# Mutating a nanobody against a bacterial CENP-V/GFA domain-containing protein

Target sequence: MVASISGSIQGDECIESYFFCQHCGVYTVEVYWDMFSGDEKASVHGPVSKAEGDAQVELIGQCSRPWDKKCRCPAHLSYFGESLD

Starting nanobody (numbered sequentially, as is the target): QVQLVESGGGLVQAGGSLRLSCTASGRTRIVNVMAWFRQAPGKERDRVSAIQLGSGSTWYHDSVKGRFTISRDNAKNTVYLQMNSLKPEDTAVYYCAAHRAFALDPDDEYDYWGQGTQVTVSS

Predicted complex (target, then binder):
Amino acid sequence: MVASISGSIQGDECIESYFFCQHCGVYTVEVYWDMFSGDEKASVHGPVSKAEGDAQVELIGQCSRPWDKKCRCPAHLSYFGESLD
Amino acid sequence: QVQLVESGGGLVQAGGSLRLSCTASGRTRIVNVMAWFRQAPGKERDRVSAIQLGSGSTWYHDSVKGRFTISRDNAKNTVYLQMNSLKPEDTAVYYCAAHRAFALDPDDEYDYWGQGTQVTVSS
């Protein structure tokens, strides 16, 4: 895992974790939702290009508390946008 | 469960314009990226454009940059694809797709798909 960020979205927690495949040259993203309704969902997304993934990893790296779903630092706001609680 | 409904397809002359719409319904709070794909007869499906609904960040395939614009209206759960300067090679079935991740990704990793709308560009 290269980077991970957690955000609160309308009371649900979303965790997105970036994994880089060195021999493939691309990222995959594990997406986990912990929903108020009790529905927990995990999924894997990708491939994400190296350029796109590197930009997101760099953005997440600007946050000192990426694991904190309640963080509203500039990186969290840039990553989740107006969806962030 | 999420449903996607496309509209706005049709027949247009080369150089013309069309605007496609895609409206999401159902459990839309878990829809965070919406995209347009297209598939011409005998070809693989290609991603045309995508938008992250929270941030407004966009992605475009090189073949459509400067001609196509993706936009969103979050109040209506709708994205649009404005297609200008259309060429015969833009002829395809256009599909709306969506996924719950916030990361923009290039290909067939979308959870939800519409039924498609035909765009035909005549010379």
């Amino acid at each position: 895992m290269v980077a991970s960020i957690s955000g609160s979205i309308q009371g649900d927690e979303c965790i997105e974790s970036y994994f880089f495949c060195q021999h493939c040259g691309v990222y995959t993203v594990e997406v986990y939702w912990d929903m108020f309704s009790g529905d927990e969902k995990a999924s894997v997304h990708g491939p994400v290009s190296k350029a796109e993934g590197d930009a997101q990893v760099e953005l997440i790296g600007q946050c000192s508390r990426p694991w904190d779903k309640k963080c509203r630092c500039p990186a969290h706001l840039s990553y989740f946008g107006e969806s962030l609680d | 469960q999420v449903q996607l409904v496309e509209s706005g397809g049709g027949l247009v002359q080369a150089g013309g314009s069309l605007r496609l719409s895609c409206t999401a319904s159902g459990r839309t709070r878990i829809v965070n990226v919406m995209a347009w794909f297209r598939q011409a007869p005998g070809k693989e499906r290609d991603r045309v454009s995508a938008i992250q609904l929270g941030s407004g960040s966009t992605w475009y395939h090189d073949s459509v940059k400067g001609r196509f614009t993706i936009s969103r209206d979050n109040a209506k759960n709708t994205v649009y694809l404005q297609m200008n300067s259309l060429k015969p090679e833009d002829t395809a079935v256009y599909y709306c797709a969506a996924h719950r991740a916030f990361a923009l990704d290039p290909d067939d990793e979308y959870d939800y798909w519409g039924q498609g709308t035909q765009v035909t560009v005549s010379s």

All structures and binding outcomes here come from computational predictions, not from measurements.

## R29S and A101N

The starting nanobody is the current lead. Its Arg29, in CDR1, forms a salt bridge with target Asp12, and its Ala101, in CDR3, rests against target His45. The mutant is expected to be a weaker binder and has no reliable placement on the target. Serine cannot keep the charge pair and asparagine may crowd His45, but either mutation could be responsible.

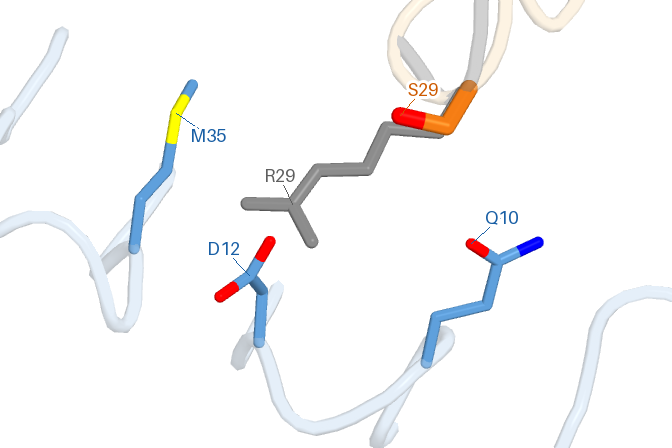
R29S overlaid on the earlier pose near target Gln10, Asp12 and Met35, with the old side chain gray, the new one orange and target residues blue. Each close-up shows one of several predicted models, with close polar atoms joined by dashes; a bond that most other predictions lack is treated as absent in the text.

## S55V and A101N

Ser55 in CDR2 only grazes target Ser78, Phe80 and Gly81, while Ala101 meets target His45. This pair is predicted to destabilize the complex, leaving its geometry uncertain. Both mutants so far contain Asn101, which suggests limited room there without proving it.

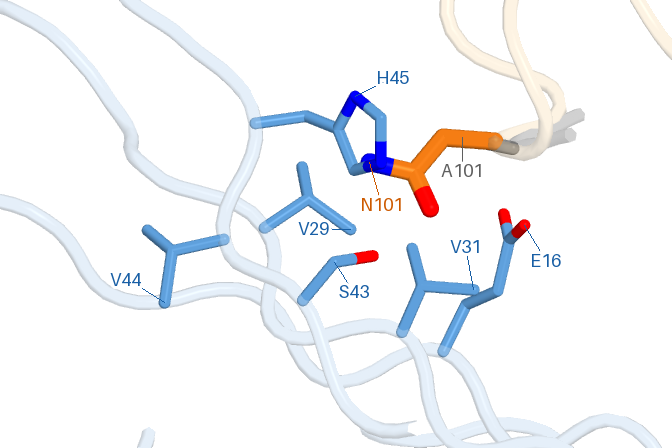
A101N overlaid on the earlier pose near target Glu16, Val31 and His45.

## F102L and E109K

In CDR3, Phe102 nestles among target Ile9, Cys14, Glu16, Trp33, Tyr79, Phe80 and Ser83, with a backbone hydrogen bond to Glu16. Nanobody Glu109 lies against target His45 and Gly46 and makes a backbone hydrogen bond to the histidine. By the model, the mutant is less likely to bind, and no clear arrangement emerges. Leucine may fill the largely hydrophobic pocket poorly, though the charge reversal could also matter.

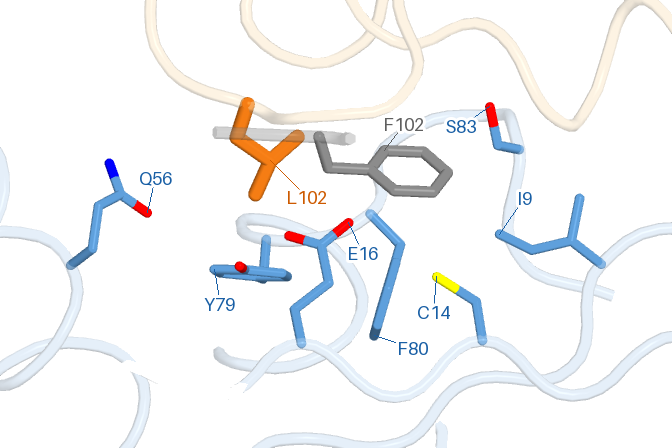
F102L among target Ile9, Cys14, Glu16, Tyr79 and Phe80.

## F102M and D111L

These mutations replace the same pocket-filling ring and CDR3's Asp111, which brushes target His45. A weaker binder is expected, with no dependable binding mode. Flexible methionine may be a poor substitute for a flat ring, but its effect cannot be separated from the loss of the aspartate.

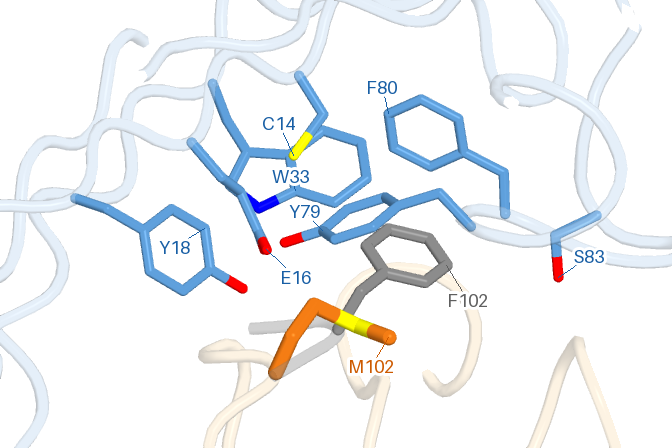
F102M overlaid on the earlier pose among target Cys14, Trp33, Tyr79 and Phe80.

## N32M and L104D

Nanobody Asn32, in CDR1, lightly touches target Trp33 and Ser83; Leu104, in CDR3, has no persistent partner. Changing both is predicted to destabilize the complex, and the nanobody's position becomes unclear. The old contacts do not explain this, although either residue might support a loop's shape.

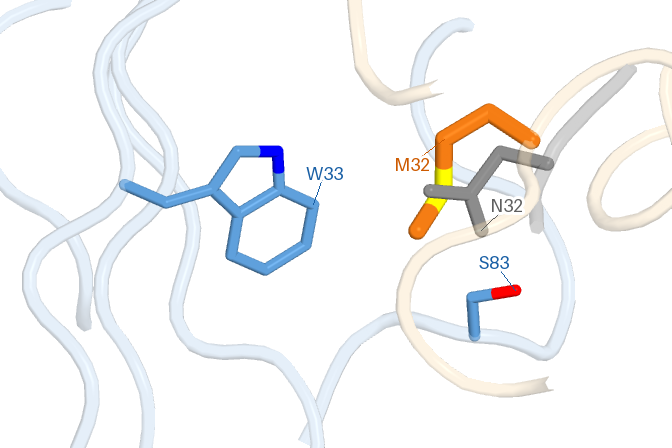
N32M overlaid on the earlier pose beside target Trp33 and Ser83.

## R27K

Arg27 in CDR1 forms a salt bridge with target Asp39. The mutant is expected to bind about as well as the current lead, which stays in place. Lysine keeps the bridge, so either positive side chain appears to serve.

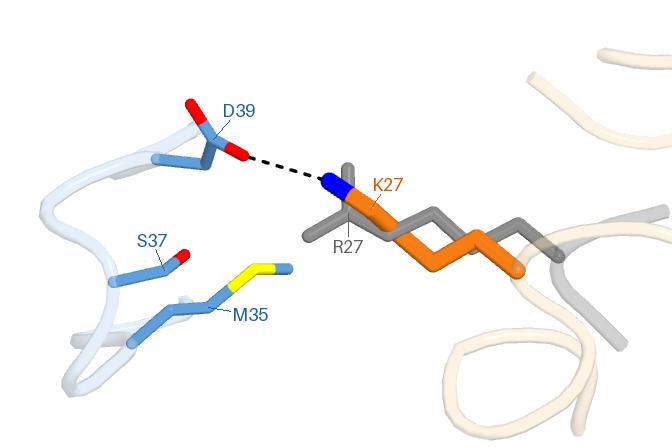
R27K near target Met35, Ser37 and Asp39.

## R100W and F102Y

Arg100 in CDR3 leans on target Trp33 and Lys41, bringing two positive charges close together, while Phe102 occupies the pocket. The model makes this mutant less likely to bind and cannot place it with confidence. Tryptophan's bulk or tyrosine's added hydroxyl may be hard to accommodate.

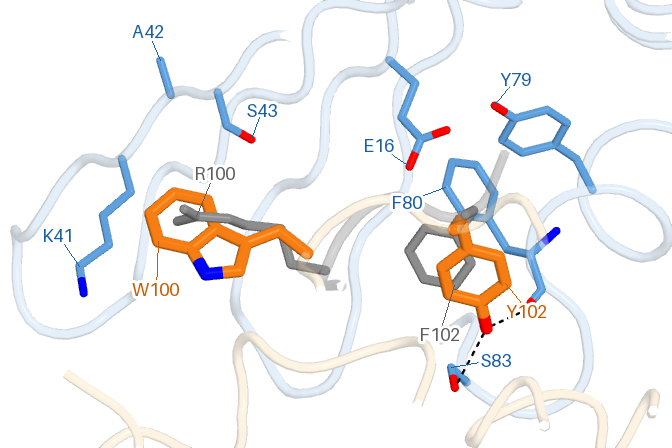
F102Y and R100W with target Glu16, Lys41, Ser43, Tyr79 and Phe80.

## A103V

Ala103 in CDR3 hydrogen-bonds through its backbone to target Glu16. The mutation is predicted to stabilize the complex, and the mutant becomes the current lead. Valine keeps that bond and reaches target Val29 and His45, probably filling space that alanine leaves empty. Elsewhere, nanobody Asp108 gains packing and a hydrogen bond with His45, while nanobody Asp105 now sits near the like charge of target Glu52.

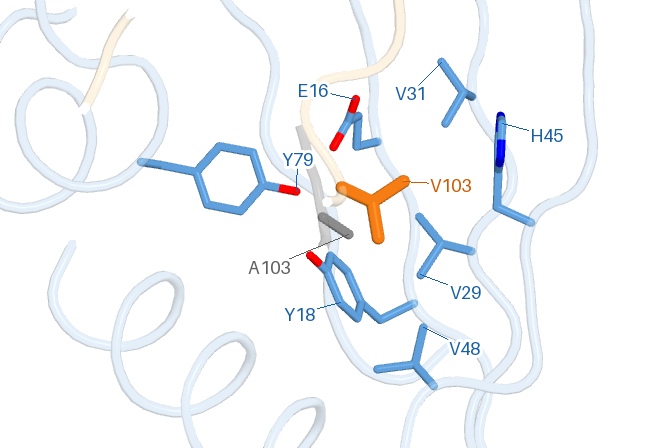
A103V near target Glu16, Val29, Val31 and His45.

## F102I

With Val103 in place, nanobody Phe102 contacts target Ile9, Cys14, Glu16, Trp33, Phe80 and Ser83. The isoleucine mutant is expected to be a much weaker binder and lacks a credible docked position. This single mutation suggests that hydrophobicity is not enough, and that the pocket needs the ring's size and shape.

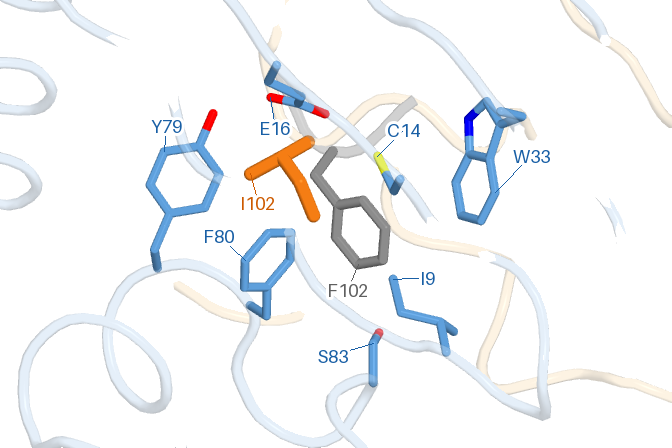
F102I among target Ile9, Cys14, Trp33 and Phe80.

## R100S and D105Y

Nanobody Arg100 touches target Trp33, Met35 and the like-charged Lys41. Asp105 in CDR3 hydrogen-bonds to the backbone of target Ser49 but presses against acidic Glu52. The mutant is more likely to bind, by the model, and takes over as the current lead. Ser100 hydrogen-bonds to target Trp33, and Tyr105 lies against target Val48 and Glu52. Each mutation removes a likely repulsion, so either or both may contribute.

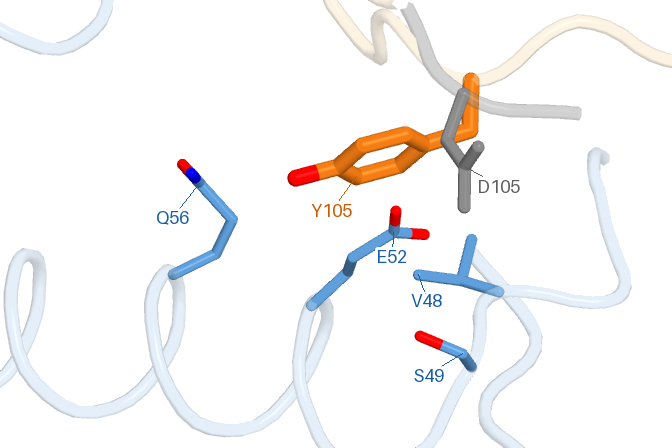
D105Y beside target Val48, Ser49, Glu52 and Gln56.

## N32S and Y105R

Nanobody Asn32 skims target Trp33 and Ser83, and Tyr105 covers target Val48 and Glu52. Together the mutations are predicted to destabilize the complex. Ser32 still skims Trp33, while Arg105 makes only glancing contact with target Pro47 and Glu52, forming no salt bridge. Lost aromatic packing may explain the decline, which comes even though nanobody Arg27 regains its bridge to target Asp39.

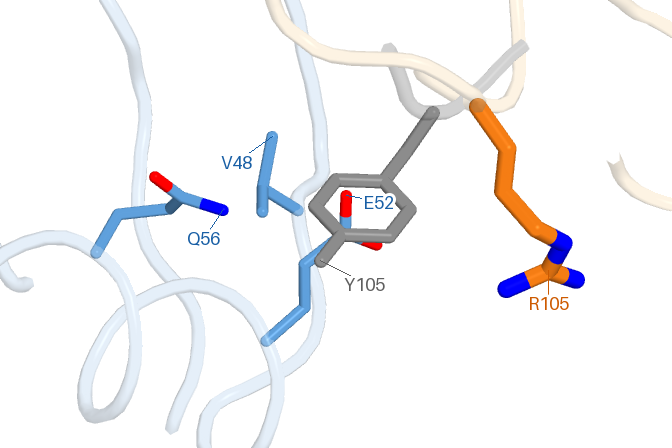
Y105R near target Val48, Glu52 and Gln56.

## S55G and Y105D

Nanobody Ser55 lies loosely along the target from Ser78 to Glu82, and Tyr105 rests on target Val48 and Glu52. A far weaker binder is expected, with no trustworthy orientation. Aspartate gives up the ring and returns a negative charge near Glu52. Earlier leads tolerate Asp105, however, so a more flexible CDR2 with Gly55 may share the blame.

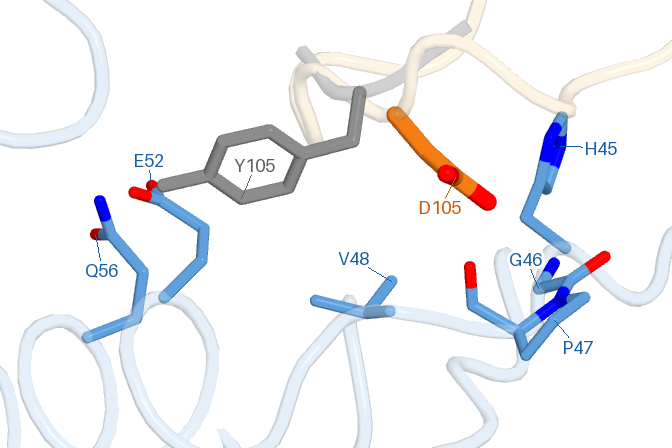
Y105D near target Pro47, Val48, Glu52 and Gln56.

## Q52I and F102N

Gln52 in CDR2 hydrogen-bonds to the backbone of target Tyr79, and Phe102 fills its pocket. By the model, this mutant is much less likely to bind. Ile52 has no lasting contact. Asn102 hydrogen-bonds to target Glu16 and Gln56 and touches Tyr79, but loses the packing with Ile9, Cys14, Trp33 and Phe80. New contacts from nanobody Arg29, Asn74 and Val103 apparently cannot offset these combined losses.

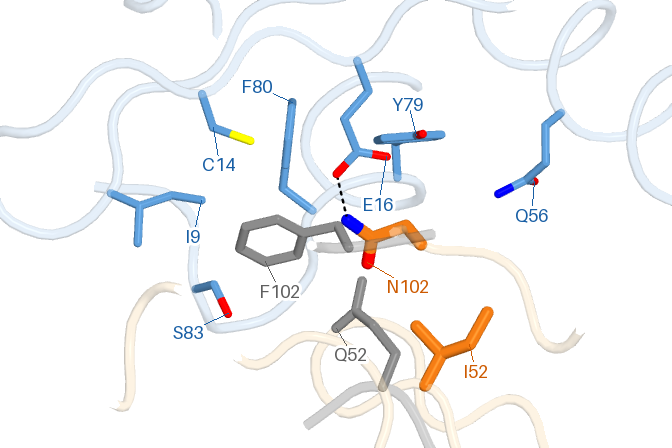
F102N and Q52I with target Ile9, Glu16, Gln56, Tyr79 and Phe80.

## P106A and D111E

In CDR3, Pro106 has no consistent target contact, and Asp111 now forms a salt bridge with target Lys41. The mutant is expected to be a stronger binder and becomes the current lead. Ala106 settles against target His45, and Glu111 keeps the bridge. Removing proline's constraint may let the loop adjust, or glutamate's longer reach may help; neither is tested alone.

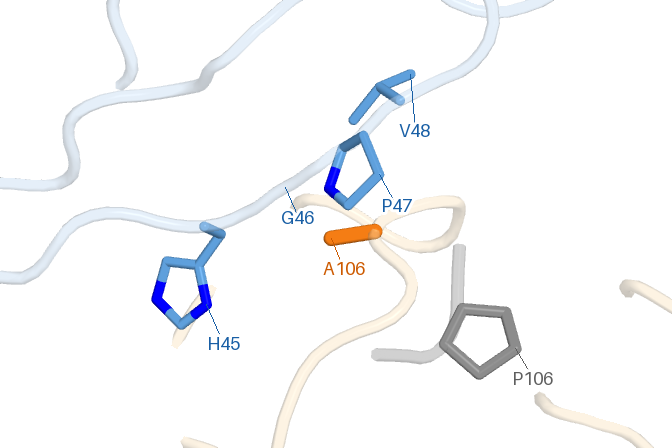
P106A near target His45, Gly46, Pro47 and Val48, with the old nanobody overlaid on the new pose.

## S100Q

In the current lead, Ser100 touches target Trp33 and hydrogen-bonds to target Lys41. Glutamine is predicted to stabilize the complex and is carried forward. It makes the same contacts, so these alone do not explain the gain. A small shift in fit may, since nanobody Trp59 gains a hydrogen bond to target Glu52, Asp108 gains one to the backbone of target Gly46, and Tyr105 reaches target Gln56.

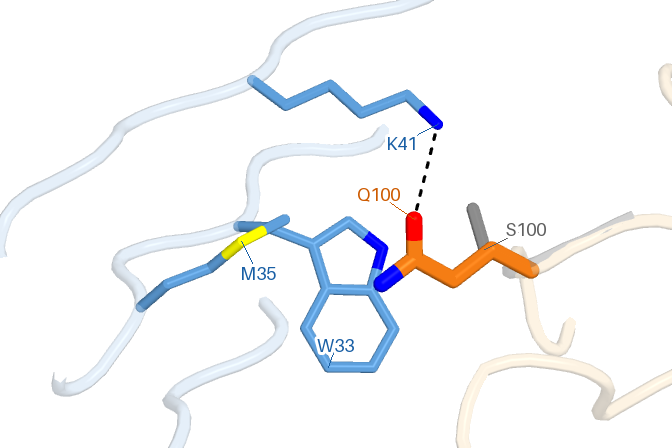
S100Q beside target Trp33, Met35 and Lys41.

## Q100Y

Nanobody Gln100 lies against target Trp33 and hydrogen-bonds to target Lys41. With tyrosine, the model finds binding less likely. The ring contacts both residues, but the hydrogen bond moves to target Ser43. A flexible, neutral partner for Lys41 seems to suit this spot better than aromatic bulk.

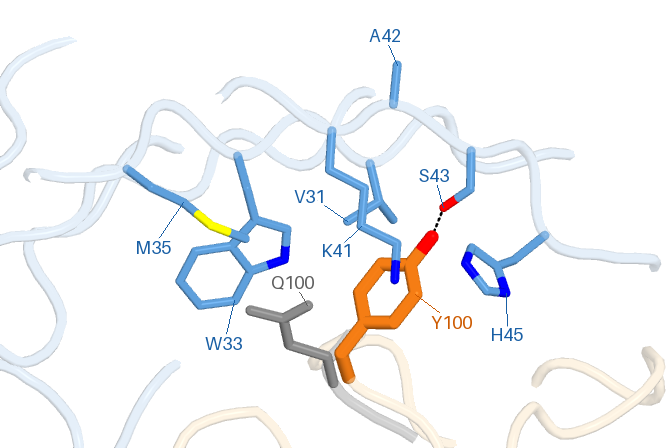
Q100Y near target Trp33, Lys41 and Ser43.

## F102S

Nanobody Phe102 sits among target Ile9, Cys14, Trp33, Phe80 and Ser83, its backbone bonded to Glu16. Serine is predicted to destabilize the complex severely, and no convincing structure results. The small polar side chain presumably leaves the pocket empty.

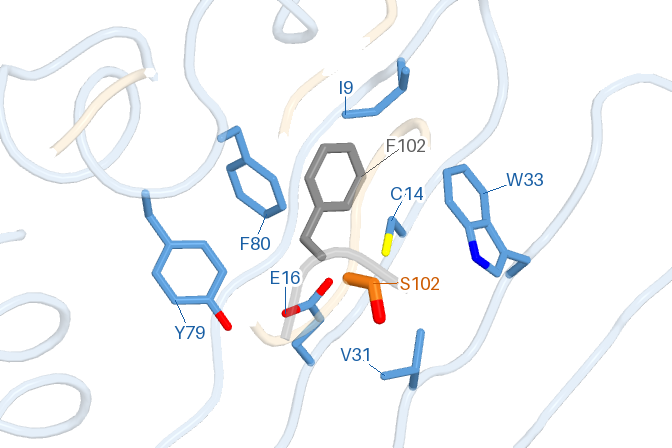
F102S among target Ile9, Cys14, Trp33 and Phe80.

## What the target wants from a binder

The best design carries R100Q, A103V, D105Y, P106A and D111E. It is expected to be a far stronger binder than the starting nanobody, and its interface is modelled with confidence.

Final nanobody: QVQLVESGGGLVQAGGSLRLSCTASGRTRIVNVMAWFRQAPGKERDRVSAIQLGSGSTWYHDSVKGRFTISRDNAKNTVYLQMNSLKPEDTAVYYCAAHQAFVLYADDEYEYWGQGTQVTVSS

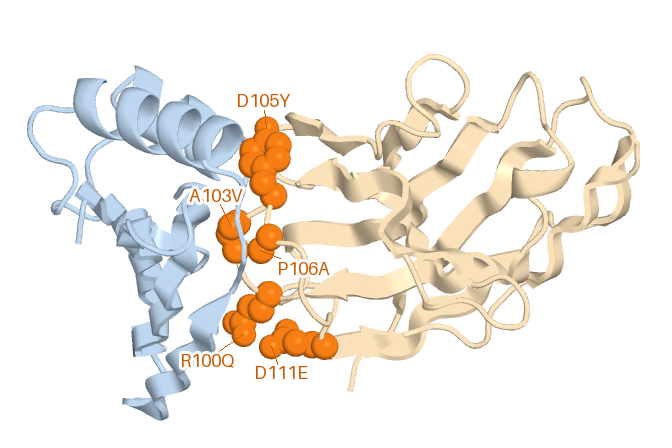
The final complex, with the target pale blue, the nanobody pale orange and the side chains that differ from the start as orange spheres.

The predictions favor an interface carried by CDR3, with Phe102 in the pocket formed by target Ile9, Cys14, Trp33 and Phe80. The backbones of nanobody residues 102 and 103 bond to target Glu16. Compact nonpolar side chains, Ala101, Val103 and Ala106, gather around target His45, to which nanobody Asp108 hydrogen-bonds.

Around this core, the models prefer neutral, polar Gln100 and acidic Glu111 facing target Lys41, and aromatic Tyr105 against target Glu52 and Gln56. CDR1's Arg29 pairs with target Asp12, while CDR2's Gln52, Gly54 and Trp59 hydrogen-bond to target Tyr79, Glu82 and Glu52, respectively.

Above all, the predictions argue against replacing Phe102, since every mutant lacking it fares worse. They also disfavor a large aromatic at nanobody position 100 and, less certainly because those mutations come in pairs, asparagine at 101, a charged residue at 105 and a positive charge beside target Lys41.